The target was a MoaD/ThiS family protein from Chloroflexota.

Target sequence, whose residues carry no prefix: MVSVTVEVYGTLRLRTKRKYIYVEIPEVSDRKDLAFALSKVCPDLVGIAINSDATDFNDTYSINLNGLTFLDNDSFRVMSGDSIILLSNQAGG

Starting antibody Fv, numbered sequentially along its heavy (H:) and light (L:) chains: VH: QVQLVQSGAEVKKPGASVKVSCKASGYTSSIEKIHWVRQAPGQRLEWMGWIRYKFGGTKYSQKFQGRVTITRDTSASTAYMELSSLRSEDTAVYYCAGESVDSPTGDTLYYWGQGTLVTVSS VL: DIQMTQSPSTLSASVGDRVTITCRASQSISNFLAWYQQKPGKAPKLLIYDATKLQSGVPSRFSGSGSGTEFTLTISSLQPDDFATYYCQQSLDTPLTFGQGTKVEIK

In silico complex, binder last:
Amino acid sequence: MVSVTVEVYGTLRLRTKRKYIYVEIPEVSDRKDLAFALSKVCPDLVGIAINSDATDFNDTYSINLNGLTFLDNDSFRVMSGDSIILLSNQAGG
Amino acid sequence: QVQLVQSGAEVKKPGASVKVSCKASGYTSSIEKIHWVRQAPGQRLEWMGWIRYKFGGTKYSQKFQGRVTITRDTSASTAYMELSSLRSEDTAVYYCAGESVDSPTGDTLYYWGQGTLVTVSS
Amino acid sequence: DIQMTQSPSTLSASVGDRVTITCRASQSISNFLAWYQQKPGKAPKLLIYDATKLQSGVPSRFSGSGSGTEFTLTISSLQPDDFATYYCQQSLDTPLTFGQGTKVEIK
Repeated sequence: MVSVTVEVYGTLRLRTKRKYIYVEIPEVSDRKDLAFALSKVCPDLVGIAINSDATDFNDTYSINLNGLTFLDNDSFRVMSGDSIILLSNQAGG
Repeated sequence: QVQLVQSGAEVKKPGASVKVSCKASGYTSSIEKIHWVRQAPGQRLEWMGWIRYKFGGTKYSQKFQGRVTITRDTSASTAYMELSSLRSEDTAVYYCAGESVDSPTGDTLYYWGQGTLVTVSS
Repeated sequence: DIQMTQSPSTLSASVGDRVTITCRASQSISNFLAWYQQKPGKAPKLLIYDATKLQSGVPSRFSGSGSGTEFTLTISSLQPDDFATYYCQQSLDTPLTFGQGTKVEIK
């Protein structure tokens, strides 16, 4: 388990009143591991970025690691202090 | 305390590129992101993009996507902004600005470089 | 993009005056607003973050108020050092956007 930072923008910032959300996930994780962990520390994202049953991200959002790589359905490796950027797929936001 | 010092003024012809440096000193572990912001004469500030200081990931304003490249050299504590295919409307003062790791709510620009005038003339 | 509109564009005032500058966002930005001061030939300087919070080292005569779409920067008693241009910036979403500025001049 490593601590990563989820950075949010726009509607997600409005809803959570936070720029950063800290979560712990396995060093080798997938999107579902991240969505579940995030839903536990920040329930406000459920029904917006995270689907209603807290099993995955809604397809209207993209997840980017460190501003470099968009994360798909495959496993990915994270290190402590990594930044995950949660982005709306819609224009402007 | 963080200090950002930028490279000197530049004069360029249309179609050229410019690369501006931004050297950080002081308590640089407090820098989360380096942003680049420009200001044309008599105009408002315009955000161009940022770089994550630790990992080097970037985000660009869509207006500048394809013409701007932001990089950093961690061993030199320096960020760079390169703007290509310069036009006369790119004449502006270019600022680097630091976002603090301690900024919990919004993207707020705490530390500012002194600015670099880039003049694009034929 | 979130548009930021300031008023007035220029303001004439005397030392000791109470100065009020307003900033309007094109959509709700909650408290995600910063204010900057800029003097000619100088970089901007952060005054206020999160709409109301005074940055360290900024004189207490500066204050910020507002939430949602309307925000105000107030200088309670204008000093000679305060003649400058002031910008608001929304800190909610990218691209980060700034108001057009309010120049505070000597009357």

All structures and binding effects described here were predicted, not measured.

Trial 1 made H:F55L + H:G57R in CDR-H2, where H:F55 packed on N66 and G81 and H:G57 lay at the fringe of N66, G67 and L68. Afterwards, the binder was predicted to hold the target more loosely than the starting template did. No reliable pose emerged, so contacts could not explain the loss.

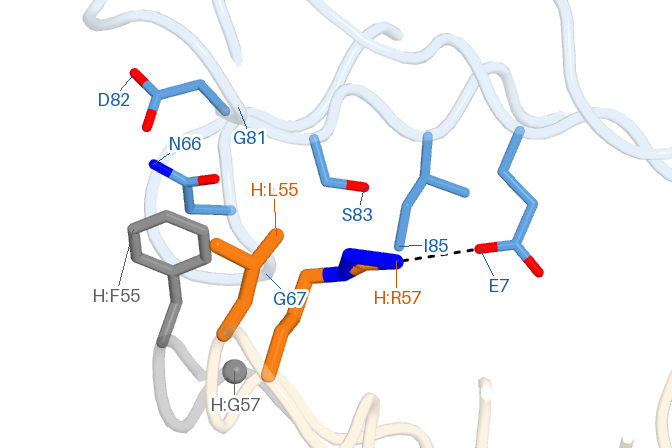
H:F55L + H:G57R near N66, G67 and G81, with old side chains gray, new ones orange and target residues blue. Here and below, any dashes link polar atoms that lie close in one sampled model; some don't hold up in repeat predictions, and the text doesn't count them.

Trial 2 made H:E32R + H:F55R, replacing a CDR-H1 glutamate that rested on Y20 and the same phenylalanine. The pair greatly helped predicted binding and became the template. H:R32 stayed on Y20 and added a hydrogen bond to Y22. H:R55 kept N66, hydrogen-bonded to the S80 backbone and formed a salt bridge with D82. The long arginines probably reached polar partners that their predecessors had left unused, although H:K33 lost its salt bridge to E7.

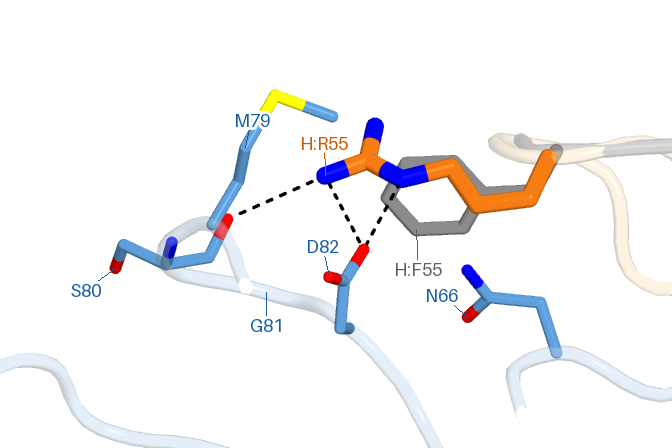
H:F55R beside N66, S80 and D82.

Trial 3 made L:F32V + L:D50N. L:F32 in CDR-L1 packed against R13, K17 and K19, and L:D50 in CDR-L2 paired with K19. The variant was a much weaker binder in the model. L:V32 only grazed L14, and L:N50 found no stable partner. This basic patch had lost both a ring to rest its side chains on and a countercharge, and either could have mattered.

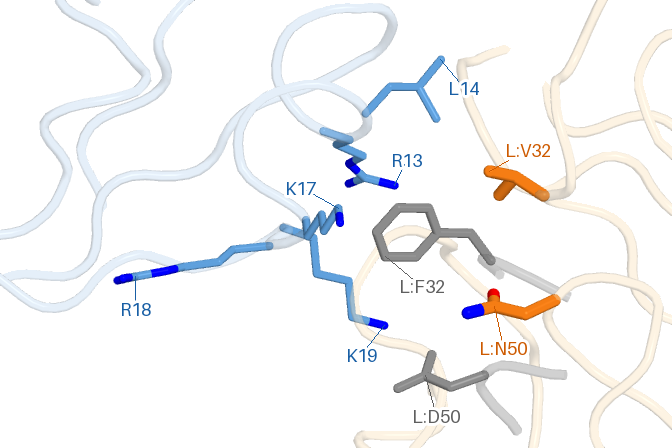
L:F32V + L:D50N near R13, L14, K17 and K19.

Trial 4 made H:R32Y + H:G57N, replacing the arginine on Y20 and Y22 and the glycine near G67. This binder was predicted to fall far short of the template. Its placement was too uncertain to show which change was responsible.

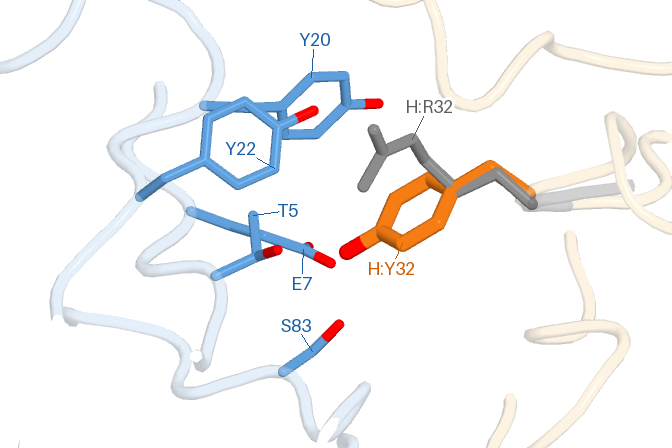
H:R32Y near Y20 and Y22, overlaid on the template's pose.

Trial 5 made H:R32K + H:K33E, changing that arginine and a neighbor that hydrogen-bonded to Y9 and Y20. Computed binding went down sharply. H:K32 still packed on Y20 but lacked the Y22 bond. H:E33 gained a salt bridge with K19 yet sat close to E7, where repulsion between the acids may have outweighed the gain.

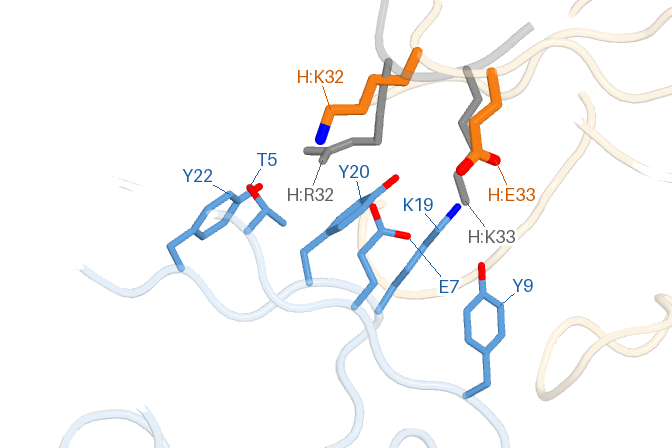
H:R32K + H:K33E among E7, K19, Y20 and Y22.

Trial 6 made H:R55F + H:D107S. H:R55 engaged N66, S80 and D82, while H:D107 in CDR-H3 formed a salt bridge with R13. Relative to the template, predicted binding deteriorated badly. H:F55 kept only the N66 packing, and H:S107 lay against K19. Removing two charge pairs at once was the likely cost.

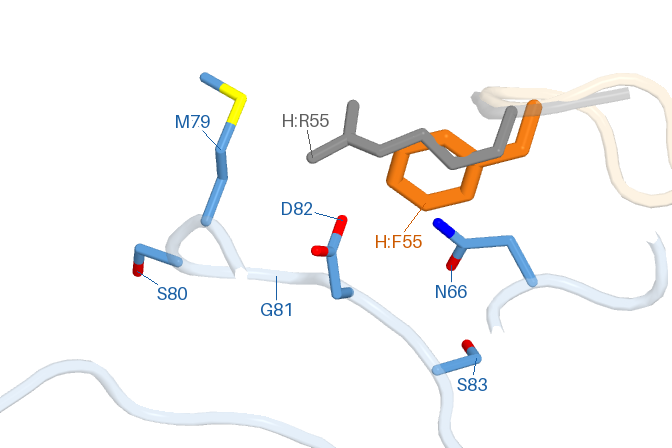
H:R55F beside N66, S80 and D82.

Trial 7 made H:G57L + H:D107M, putting hydrophobic side chains in place of the glycine bordering N66 to L68 and the aspartate paired with R13. The modelled hold on the target was far looser than the template's. No trustworthy pose was available to explain why.

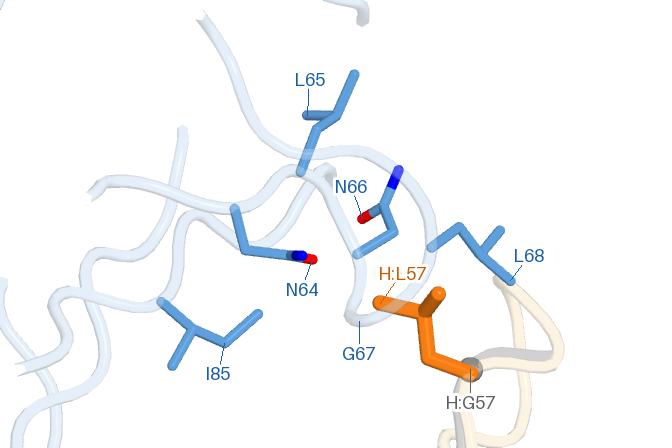
H:G57L near N66, G67 and L68, overlaid on the template's pose.

Trial 8 made H:D107E + L:L92F. Besides the partner of R13, this changed a CDR-L3 leucine that packed on G10, R13 and L14 and shared a backbone hydrogen bond with G10. The pair severely hurt predicted binding. H:E107 bridged both R13 and K19, and L:F92 kept the packing, but the G10 backbone bond disappeared, as did the heavy-chain contacts with Y9 and the L:D50 bridge to K19. The two larger side chains may have shifted the fit.

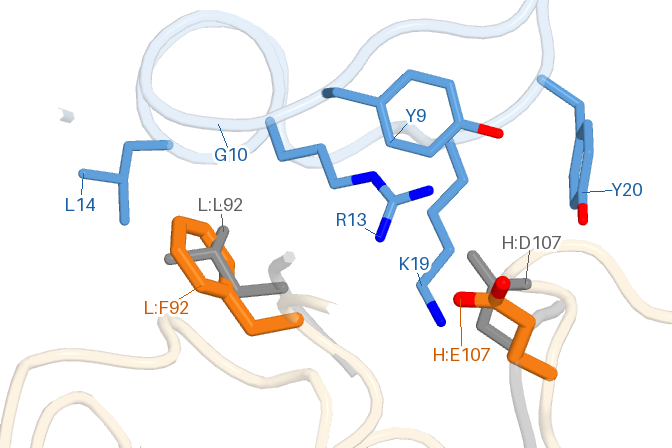
H:D107E + L:L92F around G10, R13, L14 and K19.

Trial 9 made H:W50Q + L:L92Y, replacing a CDR-H2 tryptophan that packed on Y9 and the leucine over G10, R13 and L14. The variant was a weaker binder than the template in the prediction. L:Y92 kept the G10 backbone bond and added hydrogen bonds to the G10 and T11 backbone, but H:Q50 hardly reached Y9. Those polar gains perhaps could not repay the lost aromatic packing.

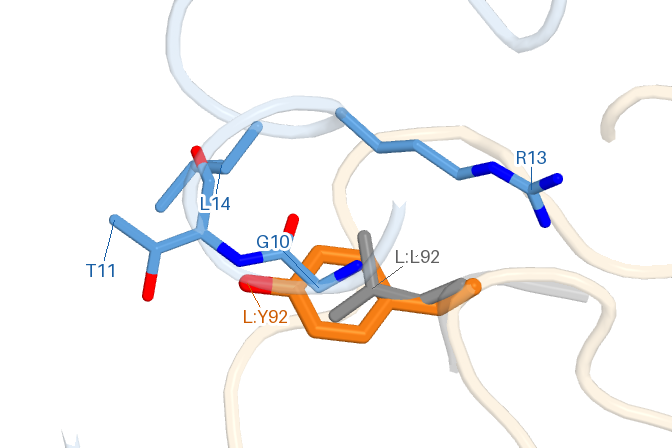
L:L92Y beside G10, T11, R13 and L14.

Trial 10 made H:G57D + H:G106R. The first glycine skirted N66 to L68, and the second, in CDR-H3, bonded to K19 through its backbone. This binder was computed to underperform the template by a wide margin, and it had no dependable pose. Glycine permits tight spacing and unusual backbone angles, which either loop may have needed.

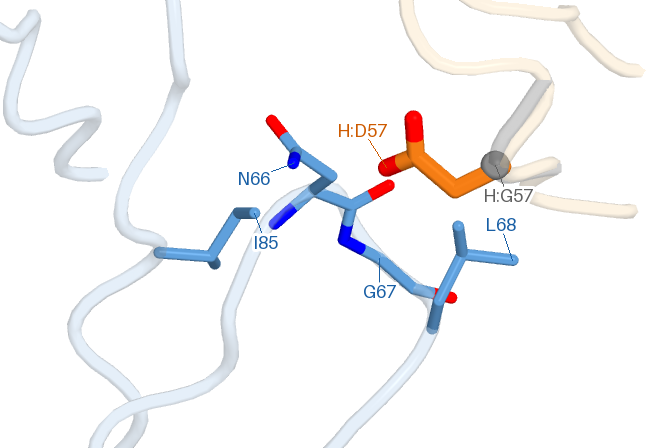
H:G57D near N66, G67 and L68, overlaid on the template's pose.

Trial 11 made H:R32L + H:R55F, removing the arginines that reached Y22 and the loop from S80 to D82. Predicted binding dropped steeply. H:L32 still packed on Y20, and H:F55 on N66, G81 and D82, but their hydrogen bonds and salt bridge were gone. Packing alone seemed insufficient across these two positions.

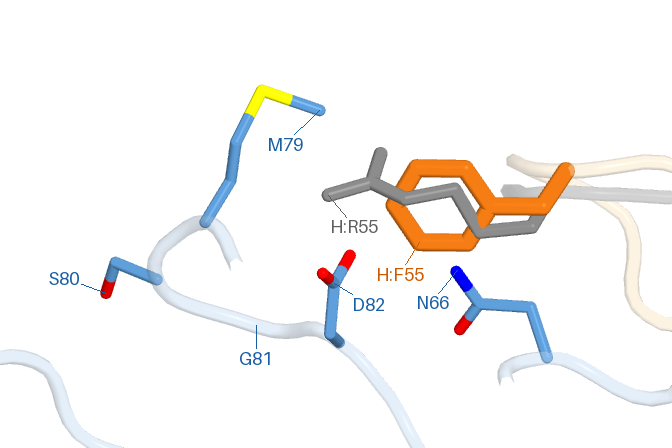
H:R55F against N66, G81 and D82.

Trial 12 made H:R52D + L:F32L. H:R52 in CDR-H2 paired with E7 and packed on I85, while L:F32 supported R13, K17 and K19. Modelled binding deteriorated greatly. H:D52 hydrogen-bonded to S83 but faced E7 with a like charge, and L:L32, like the earlier valine, merely brushed L14. Repulsion and the missing ring were both plausible causes.

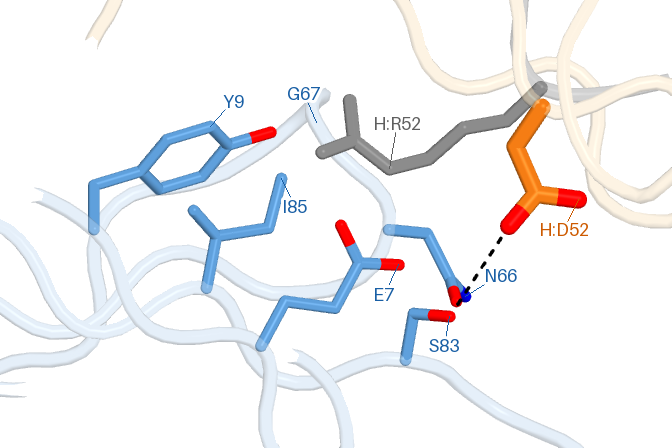
H:R52D near E7, S83 and I85.

Trial 13 made H:R52P + H:G106A, changing the partner of E7 and I85 and the glycine bonded to K19. The binder was expected to hold the target far more loosely than the template did, and no pose was credible. Proline could not have supplied the salt bridge, so the result said little about alanine alone.

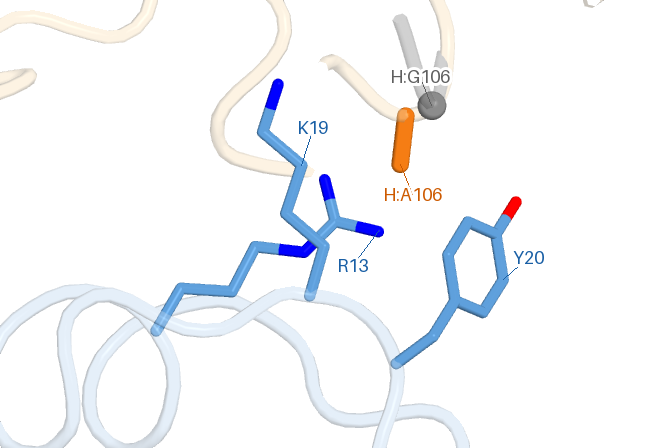
H:G106A near R13, K19 and Y20.

Trial 14 made H:D107P + L:D50L, replacing the aspartates paired with R13 and K19 respectively. The changes did great harm to predicted binding and left the docking unresolved. Stripping two acids from opposite a basic patch may have been responsible, as may proline's constraint on CDR-H3.

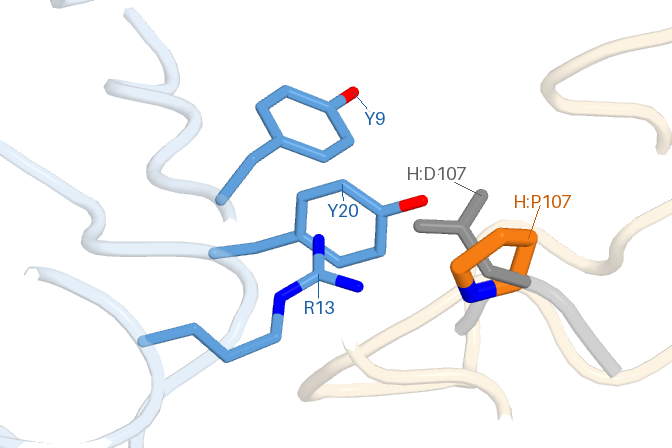
H:D107P near Y9, R13 and Y20, overlaid on the template's pose.

Trial 15 made H:K33N + L:L92E. The lysine hydrogen-bonded to Y9 and Y20, and the leucine covered G10, R13 and L14. The variant was modelled as a far weaker binder, again without a reliable pose. A carboxylate may have suited the nonpolar surface of G10 and L14 poorly, but no contacts confirmed this.

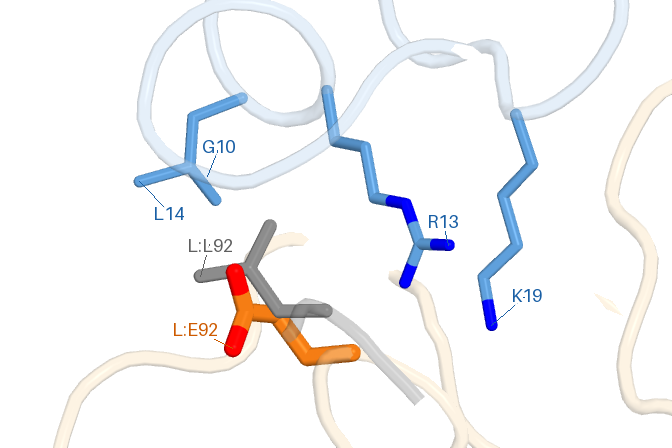
L:L92E near G10, R13 and L14.

Trial 16 made L:S91D + L:L92V, changing a serine whose backbone bonded to R13 along with that same leucine. This binder was predicted to outbind the template and replaced it. L:D91 kept the R13 bond and added a salt bridge with K19. L:V92 gave up R13 but retained G10, including the backbone bond, and L14. H:K33 also regained E7. The extra charge pairing was a plausible source of the gain, though neither change was tried alone.

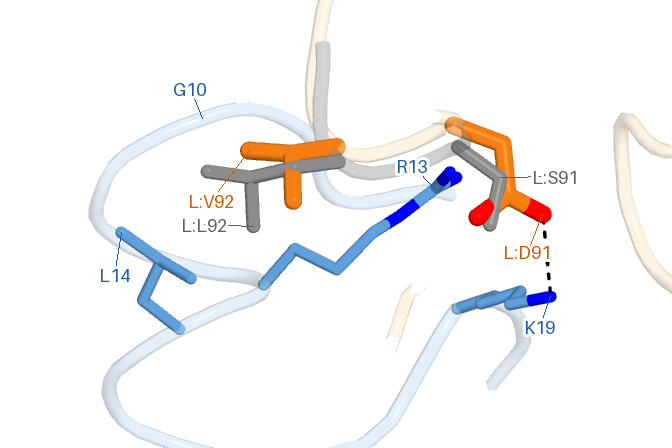
L:S91D + L:L92V beside G10, R13, L14 and K19.

Trial 17 made H:K33F + H:P104Y. H:K33 now paired with E7 and hydrogen-bonded to Y9 and Y20, while H:P104 in CDR-H3 scarcely met K19. Predicted binding went up, and both changes were kept. H:F33 packed on Y20, whereas H:Y104 made no lasting contact. H:D107 moved to pack on Y20 and bond to K19 through its backbone, losing its R13 salt bridge, and L:D50 lost its bridge to K19. Better packing around Y20 may have outweighed these losses, but the contacts did not settle it.

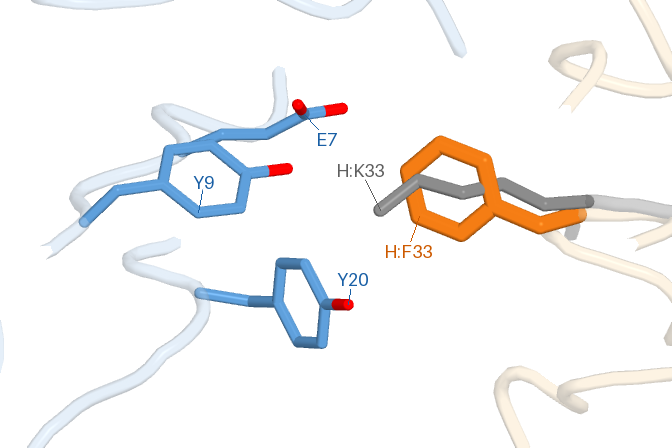
H:K33F among E7, Y9 and Y20.

That variant was the best overall. It carried H:E32R + H:K33F + H:F55R + H:P104Y + L:S91D + L:L92V and was predicted to bind far better than the starting design, with a confidently modelled interface.

Final sequence: VH: QVQLVQSGAEVKKPGASVKVSCKASGYTSSIRFIHWVRQAPGQRLEWMGWIRYKRGGTKYSQKFQGRVTITRDTSASTAYMELSSLRSEDTAVYYCAGESVDSYTGDTLYYWGQGTLVTVSS VL: DIQMTQSPSTLSASVGDRVTITCRASQSISNFLAWYQQKPGKAPKLLIYDATKLQSGVPSRFSGSGSGTEFTLTISSLQPDDFATYYCQQDVDTPLTFGQGTKVEIK

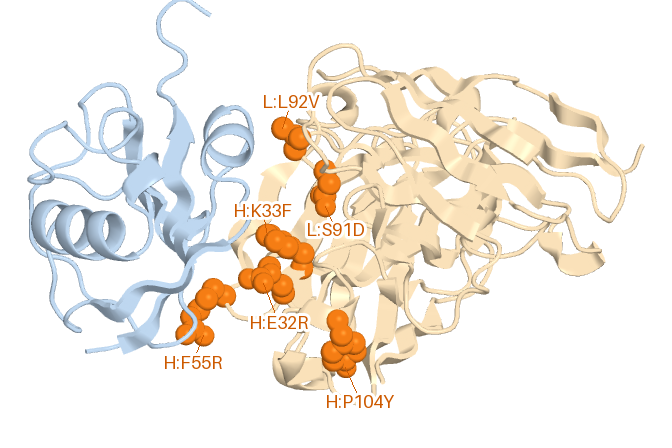
The final complex, with the target pale blue, the binder pale orange and side chains differing from the start as orange spheres.

Because every trial paired two changes, preferences at single positions remained inferences. The predictions favored arginines facing the target's acids, with H:R52 at E7 and H:R55 at D82 and the S80 backbone. Around the tyrosines, they favored H:R32 spanning Y20 and Y22, and aromatic packing from H:F33 on Y20 and H:W50 on Y9. On the basic side, they favored the L:F32 ring against R13, K17 and K19, an acid at L:91 for K19, and a compact hydrophobic residue at L:92 that covered L14 and preserved the G10 backbone bond.

The predictions disfavored variants with acids near E7, aliphatic replacements for L:F32, or side chains at H:G57 or H:G106. Every variant that replaced H:D107 or L:D50 also fared poorly, although the final design kept neither residue's salt bridge. Added salt bridges did not by themselves ensure a predicted gain, and the designs that advanced kept the contacts with Y9, G10 and Y20 as well.